Mutating a minibinder against a LUD domain protein

The starting design is a 69-residue minibinder modeled against a LUD domain-containing protein from Candidatus Marinimicrobia. Every structure and binding effect here is a computed estimate, untested by experiment.

Target: MASLTEQFIIEAEAVHSVVHAIRREALEETIRLLVENVAPEKIFRSTLGLRIDRSSLAKMEIGISTMLAGIADTGSLIVDLSSPDHLVSLLPTRHIAILHESNLYATLSEFLMSPAAPLRYTQITGPSKTADIEKILVYGAHGPVRLDIVLIQN

Starting design: DRRRKRLAELAEAVNELIKKNFRDRPTVSTFEREDGKDYIVIFVDGEIVFRQEIDDRARPRHATLALDR

Co-folded model of the target and the binder:
């Protein structure tokens, strides 16, 4: 039987996410390498406390955000709809998702039953394709064309 | 509590429907509130493929499908 982490990686890769399983100490170097060929003004990271409007965020090449949870049986990420992480996960061309192994759940139902579950959430399962961005913006949900998951173990 | 448990059961049923019909395809789904009503909305390739209102008893209602697009 695969561990929770192993199952998450298998399922996330099956839906075309790229998973980078690392120790906590390697987080900033891993991000640095992932973004090294992108101009800093085209990168937005939600954990820095800065505000950004929706139109400016949509022009970013890379959005970096922290996920509330990961769902192992579907390879999915959870973000709170009211969090600054929400639109940063959806609007830029690429998404770098920081996910802590301690926030993995076996199923969506198990997560939703937990005290950590928000009332409103977005579940992201793999990178969104190059669908019509305007339709996604009207309905308030899309994913980027590339999803790198930085999975922090320990 | 009862509402959260019923929502979790519905969400799992929706996940199974996605796996059956959209196997190995990226999706985005949201649980959100609009005009005082709760909805589960599922996107595949930026298109709505499932939109369902959830009442206070977390029972599915007749869904509006965007399959014509």
């Amino acid at each position: 039987m695969a561990s929770l982490t192993e199952q998450f990686i298998i399922e996330a890769e099956a839906v075309h996410s790229v998973v980078h399983a690392i120790r906590r100490e390697a987080l900033e170097e891993t991000i640095r390498l992932l973004v090294e060929n992108v101009a800093p003004e085209k990168i937005f990271r939600s954990t820095l406390g800065l505000r950004i409007d929706r139109s400016s965020l949509a022009k970013m090449e890379i959005g970096i955000s922290t996920m509330l949870a990961g769902i192992a049986d579907t390879g999915s990420l959870i973000v709170d709809l009211s969090s600054p992480d929400h639109l940063v996960s959806l609007l830029p061309t690429r998404h770098i998702a920081i996910l802590h192994e301690s926030n993995l759940y076996a199923t969506l139902s198990e997560f939703l039953m937990s005290p950590a579950a928000p009332l409103r959430y977005t579940q992201i399962t793999g990178p969104s394709k190059t669908a019509d961005i305007e339709k996604i913006l009207v309905y308030g949900a899309h994913g980027p064309v590339r999803l790198d998951i930085v999975l922090i173990q320990n | 509590d009862r509402r959260r448990k019923r929502l979790a059961e519905l969400a799992e049923a929706v996940n199974e429907l996605i796996k059956k019909n959209f196997r190995d395809r990226p999706t985005v789904s949201t649980f959100e509130r609009e005009d005082g009503k709760d909805y589960i909305v599922i996107f595949v390739d930026g298109e709505i493929v499932f939109r369902q209102e959830i009442d206070d008893r977390a029972r599915p209602r007749h869904a509006t499908l965007a399959l014509d697009r």

Residues numbered above 69 belong to the target; lower numbers are the binder's unless marked otherwise. The binder's first helix lies against Leu108, Ser109, Leu112 and Met113. Its first strand pairs with a target strand, Thr27, Ser29 and Phe31 making backbone hydrogen bonds to Thr125, Gln123 and Tyr121. Pro26, in the preceding loop, rests on the target's His16, Gly126 and Pro127. Each design is built from and compared with the current lead, initially this sequence.

What does P26K+D45T do?

Result: Predicted affinity falls, and no reliable pose emerges. Lysine replaces the rigid proline with a long, flexible, charged chain, which may unsettle the approach to the strand. Loop residue Asp45 only grazed the target, but its share is unknown.

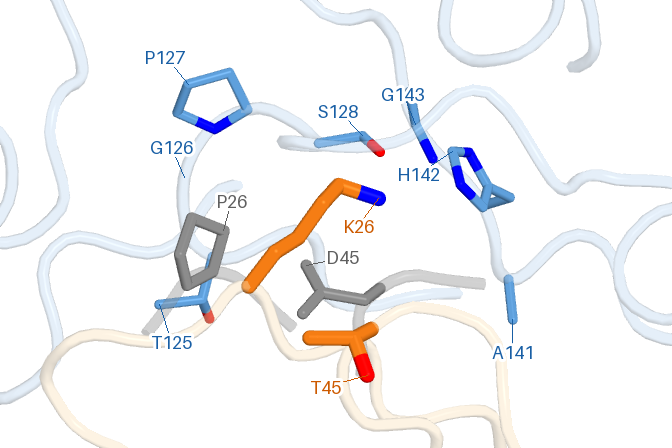
P26K+D45T near target Gly126 and Pro127, with old side chains gray, new ones orange and target residues blue. Each close-up shows one of several predicted models, with close polar atoms joined by dashes; the text counts only contacts that most of the models share.

How does P26L+F43W+I48K fare?

Result: It scores below the lead, with an uncertain pose. Besides losing the proline, it enlarges Phe43, which lay on Tyr139 and Ala141, and puts a charge where Ile48 met Tyr139. Any of these could be responsible.

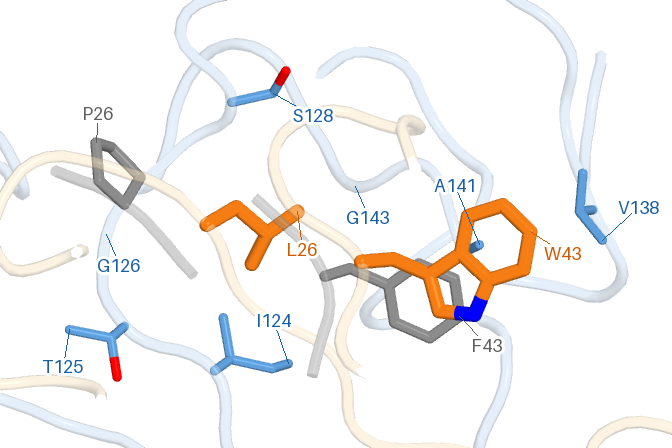
P26L+F43W near target Gly126, Ser128 and Ala141.

What follows from N15R+F43I?

Result: The pair is predicted to be tolerated, scoring about level, and the lead stays. On the helix, Arg15 forms a salt bridge with Asp73 and meets Thr74, while Lys19 leaves Thr74. Ile43 trades Tyr139 and Ala141 for Ile133. Gains and losses may cancel.

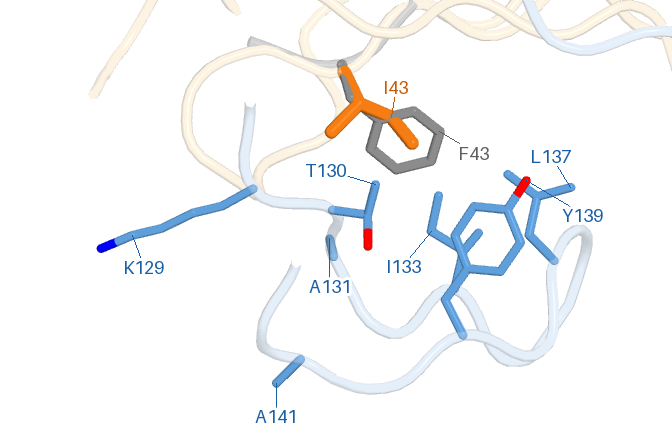
F43I near target Ile133, Tyr139 and Ala141.

Where does P26I+F31Y rank?

Result: The mutations are predicted to be damaging. Isoleucine removes the loop's proline ring, and tyrosine adds a hydroxyl to the side chain facing Tyr121. Without a dependable pose, contacts cannot explain the decline.

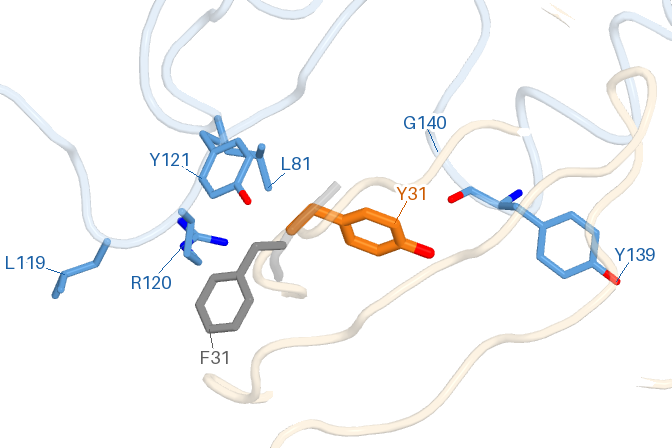
F31Y, overlaid on the earlier pose, near target Arg120 and Tyr121.

What happens with V28I+F31V?

Result: Predicted affinity rises sharply, making this the current lead. Ile28 keeps valine's contact with His142 and also reaches Ser128 and Ala141. Val31 retains the Tyr121 pairing and adds Arg120, while the helix gains contacts through Arg4 on Leu119 and Leu7 on Leu119 and Tyr121. Beta-branched residues suit strands, and removing the bulky ring may let the helix settle, though neither mutation is tested alone.

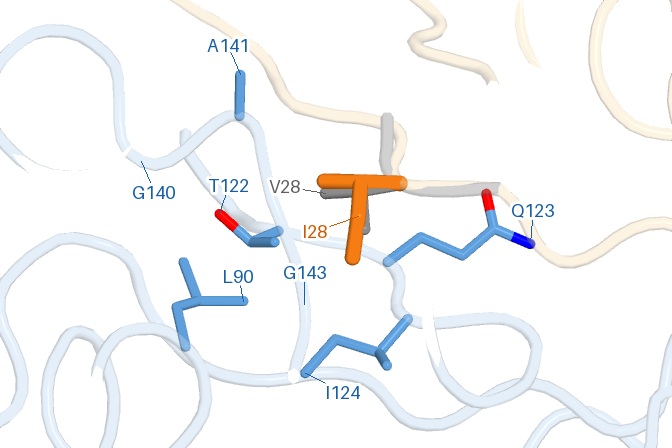
V28I near target Leu90, Ile124 and Ala141.

How does R4Y+A11N compare?

Result: It scores far below the lead, and the pose shifts. Arg4 donated hydrogen bonds to the backbone of Leu112, Ser114 and Ala117; tyrosine keeps only the last. Asn11 bonds to Tyr121 but brings a polar group against Leu108 and Leu112, and Leu7 loses Leu112 and Leu119. Both mutations plausibly loosen the helix.

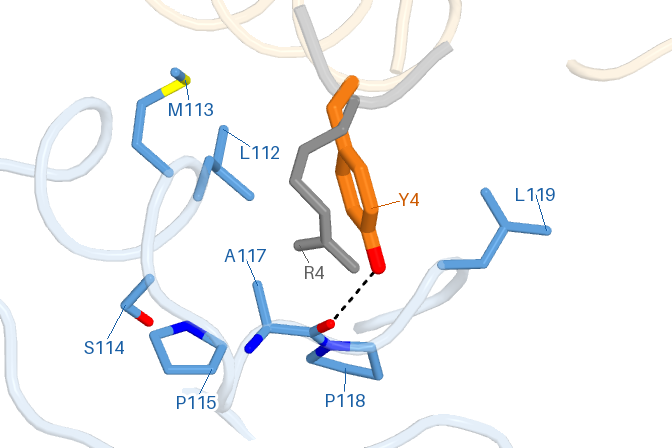
R4Y near target Leu112, Ser114 and Ala117.

What is the effect of N15F+D24A?

Result: Predicted affinity falls steeply, and the model finds no convincing placement. Phenylalanine cannot reproduce Asn15's hydrogen bond to Asp73 and may crowd that spot. Asp24 bonded to the target's His16 through its backbone, which alanine could in principle still do.

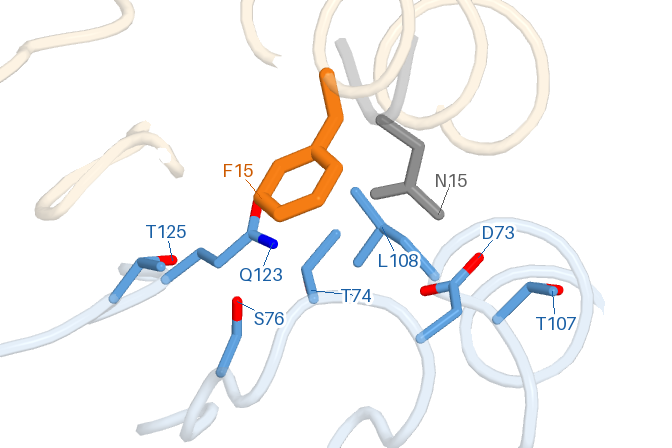
N15F, overlaid on the earlier pose, near target Asp73, Thr74 and Leu108.

What comes of K19R+V31I?

Result: The pair is predicted to be advantageous and becomes the current lead. Ile31 keeps valine's contacts with Arg120 and Tyr121, perhaps filling the space better. Arg19 rests on Thr74 but lacks lysine's salt bridge to Asp73 in this model, so the contacts offer no clear reason for the gain.

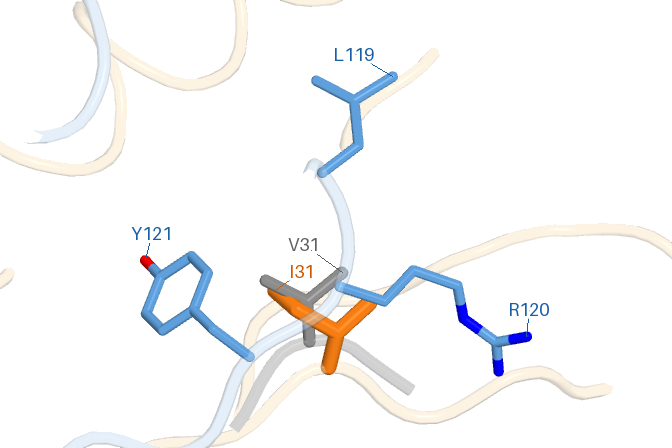
V31I near target Leu119, Arg120 and Tyr121.

How does T27S+T30I+R33E perform?

Result: It scores below the lead. Ser27 preserves the pairing with Thr125, and strand position 33 stays at the margin by Arg120. Ile30 reaches Leu81 and Ile136 but gives up threonine's hydrogen bonds to Thr122 and the Tyr121 backbone, a possible cost. Arg4 and Leu7 also leave Leu119.

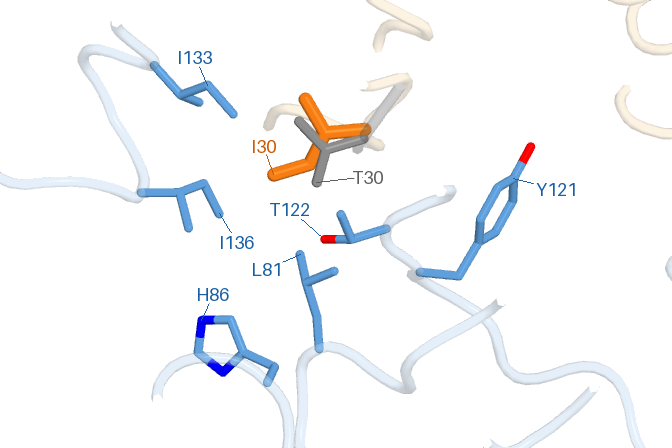
T30I near target Leu81, Thr122 and Ile136.

What does E12Q+D24G+E34F do?

Result: Predicted affinity rises, and all three mutations enter the current lead. Contacts do not explain it: helix position 12 only brushes Ser109, loop position 24 skims the target's Ala14 to His16, and strand position 34 has no lasting contact. Shedding negative charge or freeing the loop with glycine might contribute.

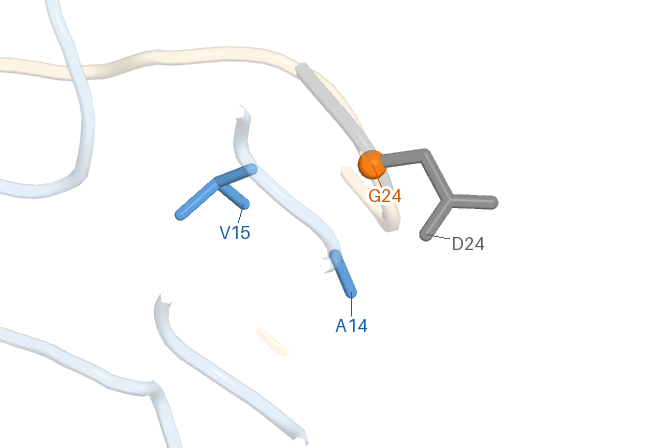
D24G near target Ala14 and Val15.

How does P26N+D45Q fare?

Result: The pair is predicted to be severely damaging. Asn26 hydrogen-bonds to the Pro127 backbone but loses proline's contacts with the target's His16 and Ser128, while Gln45 stays peripheral. The new bond apparently cannot replace the ring's fit.

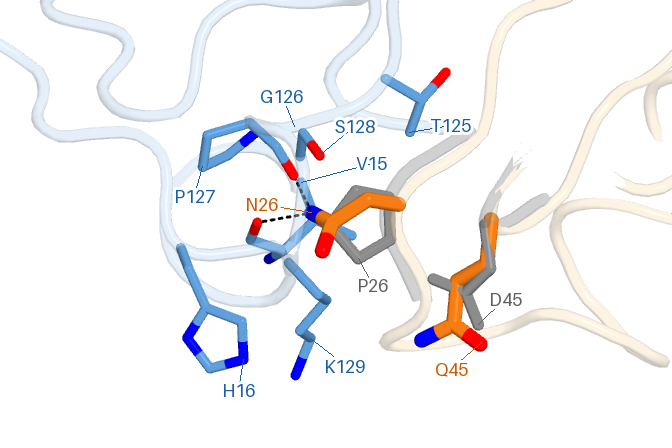
P26N+D45Q near target His16, Pro127 and Lys129.

Where does R3Q+P26F rank?

Result: It scores below the lead. Helix position 3 hardly meets Leu119 either way. Phe26 covers Gly126, Pro127 and Ser128 but misses the target's His16, and Arg19 loses a salt bridge to Asp73 seen in the lead's model. Hydrophobic bulk seems a poor substitute for proline's shape.

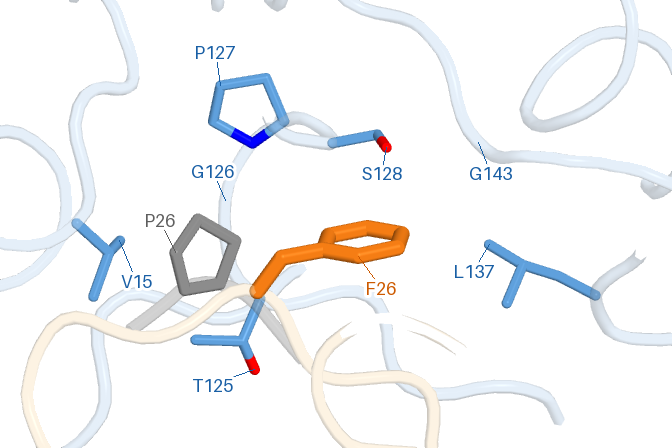
P26F near target Gly126, Pro127 and Ser128.

What follows from I28A+D38M?

Result: Predicted affinity falls, and the binder shifts. Ala28 touches Thr130 instead of Ser128, while Met38, on the second strand, remains marginal. Arg4 loses its bonds to Leu112 and Ala117, suggesting that less bulk at 28 may disturb how the whole binder sits.

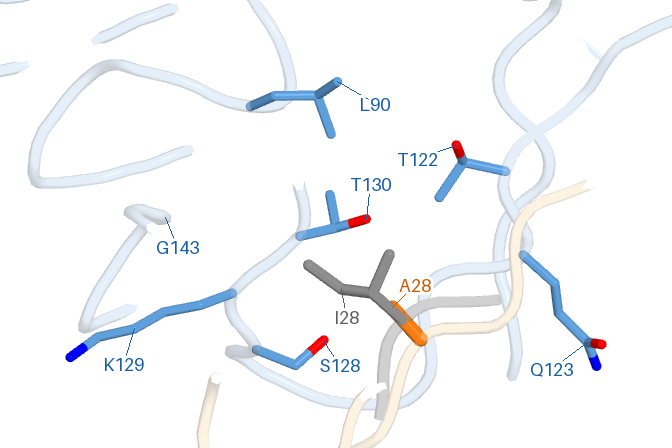
I28A near target Leu90, Ser128 and Thr130.

What happens with L7F+A8T+S29T?

Result: It scores far below the lead. Phe7 keeps Tyr121 but loses Leu112. Thr8 reaches Leu112 yet lacks alanine's backbone bond to Ser109, and Thr29 keeps the Gln123 pairing but not the packing. Arg4, Ala11 and Asn15 also lose contacts, so added bulk may misalign the helix.

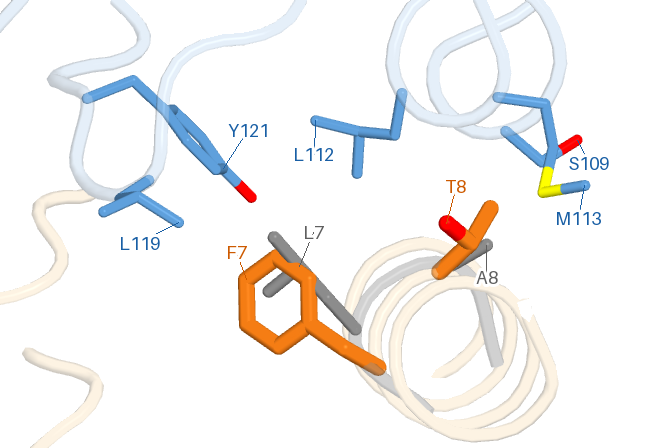
L7F+A8T near target Leu112, Met113 and Tyr121.

How does R4K+R19K compare?

Result: These charge-preserving mutations are predicted to be damaging. Lys4 bonds to the backbone of Met113 and Ser114 instead of Leu112 and Ala117. Lys19 keeps Thr74 but loses Asp73. Arginine's broad guanidinium group may matter beyond its charge.

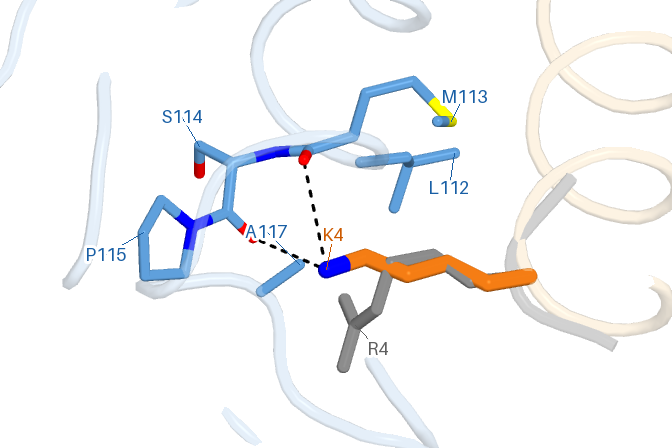
R4K near target Leu112, Met113 and Ala117.

What is the effect of A8V+T27S?

Result: Predicted affinity rises, giving a new current lead. Val8 gives up the Ser109 bond but covers Leu112 as well as Met113, a good chemical match for that greasy patch. Ser27 keeps Thr125 and adds a backbone bond to Ser128, while Ile28 gains Thr130. T27S also appeared in a lower-scoring design, so its own contribution is uncertain.

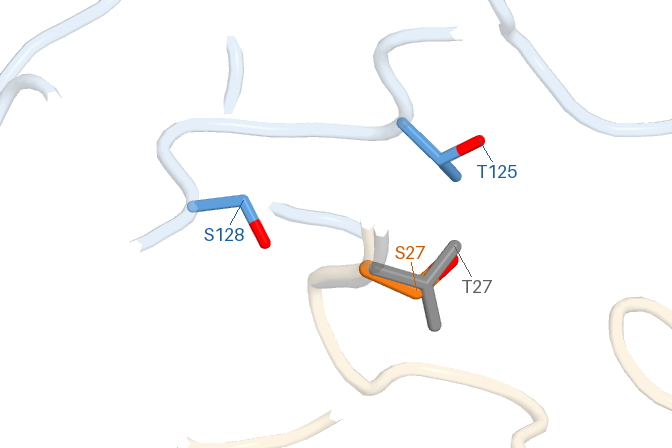
T27S near target Thr125 and Ser128.

What comes of S29I+I31V?

Result: It scores far below the lead. Both positions keep their backbone pairing, and Ile29 even adds packing on Gln123. However, Arg3, Arg4 and Val14 lose contacts with Leu119, Ser114 and Leu108 respectively. A larger residue at 29 may displace the helix, as might have happened with threonine.

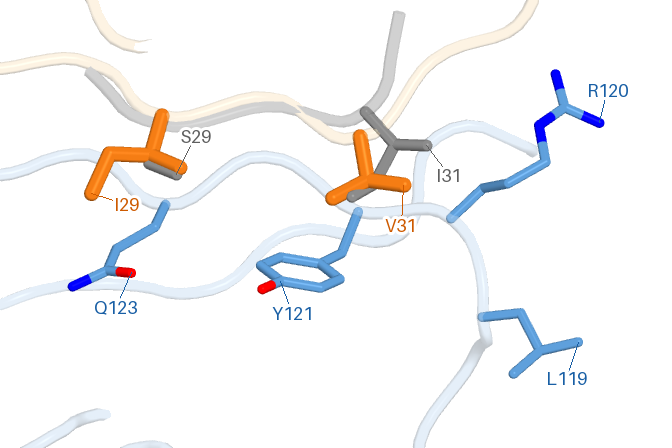
S29I+I31V near target Tyr121 and Gln123.

How does L7A+G24E perform?

Result: Predicted affinity falls sharply. Alanine is too short to retain Leu7's contact with Leu119, and Arg4, Val14 and Ile18 also lose packing along the helix. Glu24 stays at the rim but restores negative charge and restricts the loop, so either mutation could contribute.

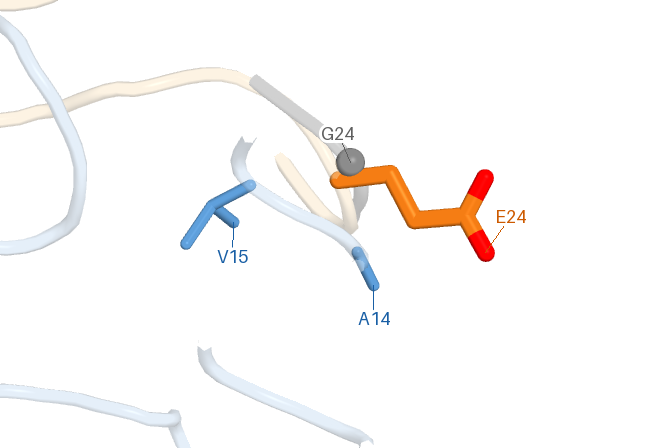
G24E near target Ala14 and Val15.

What does V8A+I31V do?

Result: It scores below the lead. Ala8 regains the Ser109 bond but loses Leu112, while Val31 keeps the same partners as isoleucine. The slightly larger hydrophobic side chains seem preferable, at least together.

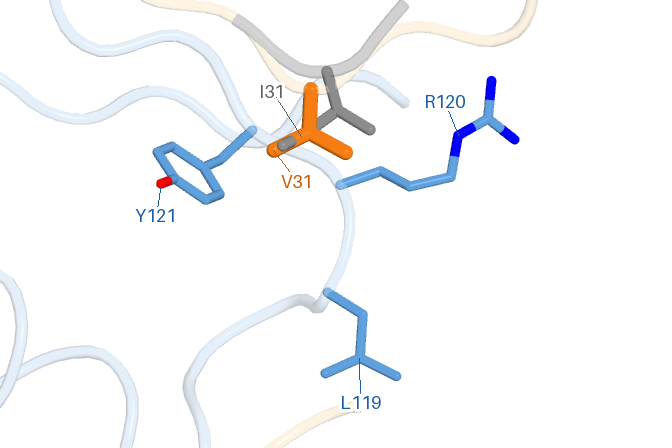
I31V near target Arg120 and Tyr121.

The best design overall is the lead formed by A8V+T27S. It carries A8V+E12Q+K19R+D24G+T27S+V28I+F31I+E34F relative to the start, has a confidently modeled interface, and is predicted to bind far better.

Final design: DRRRKRLVELAQAVNELIRKNFRGRPSISTIERFDGKDYIVIFVDGEIVFRQEIDDRARPRHATLALDR

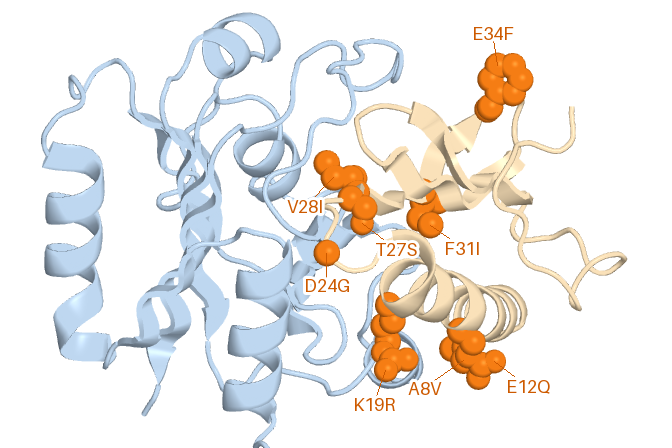
The final complex, with the target pale blue, the binder pale orange and side chains that differ from the start as orange spheres.

What does this target want from a binder? Because mutations always came in groups, individual preferences are inferences. The predictions favor a strand paired with Tyr121, Gln123 and Thr125, entered through a rigid Pro26. Along it they favor isoleucine at 28 and 31, small serine at 29, and threonine at 30 to hydrogen-bond with Thr122. Serine is accommodated at 27.

On the helix, they favor Arg4 to bond with the target backbone from Leu112 to Ala117, and moderate aliphatic side chains at 7, 8 and 11 against Leu119, Leu112, Met113 and Leu108. Polar Asn15 and positive Arg19 suit Asp73, and the best design is uncharged at 12, 24 and 34.

The predictions argue against replacing Pro26 or Arg4, shrinking Leu7 or Ile28, enlarging Ser29, and placing aromatic rings at 7, 15 or 31.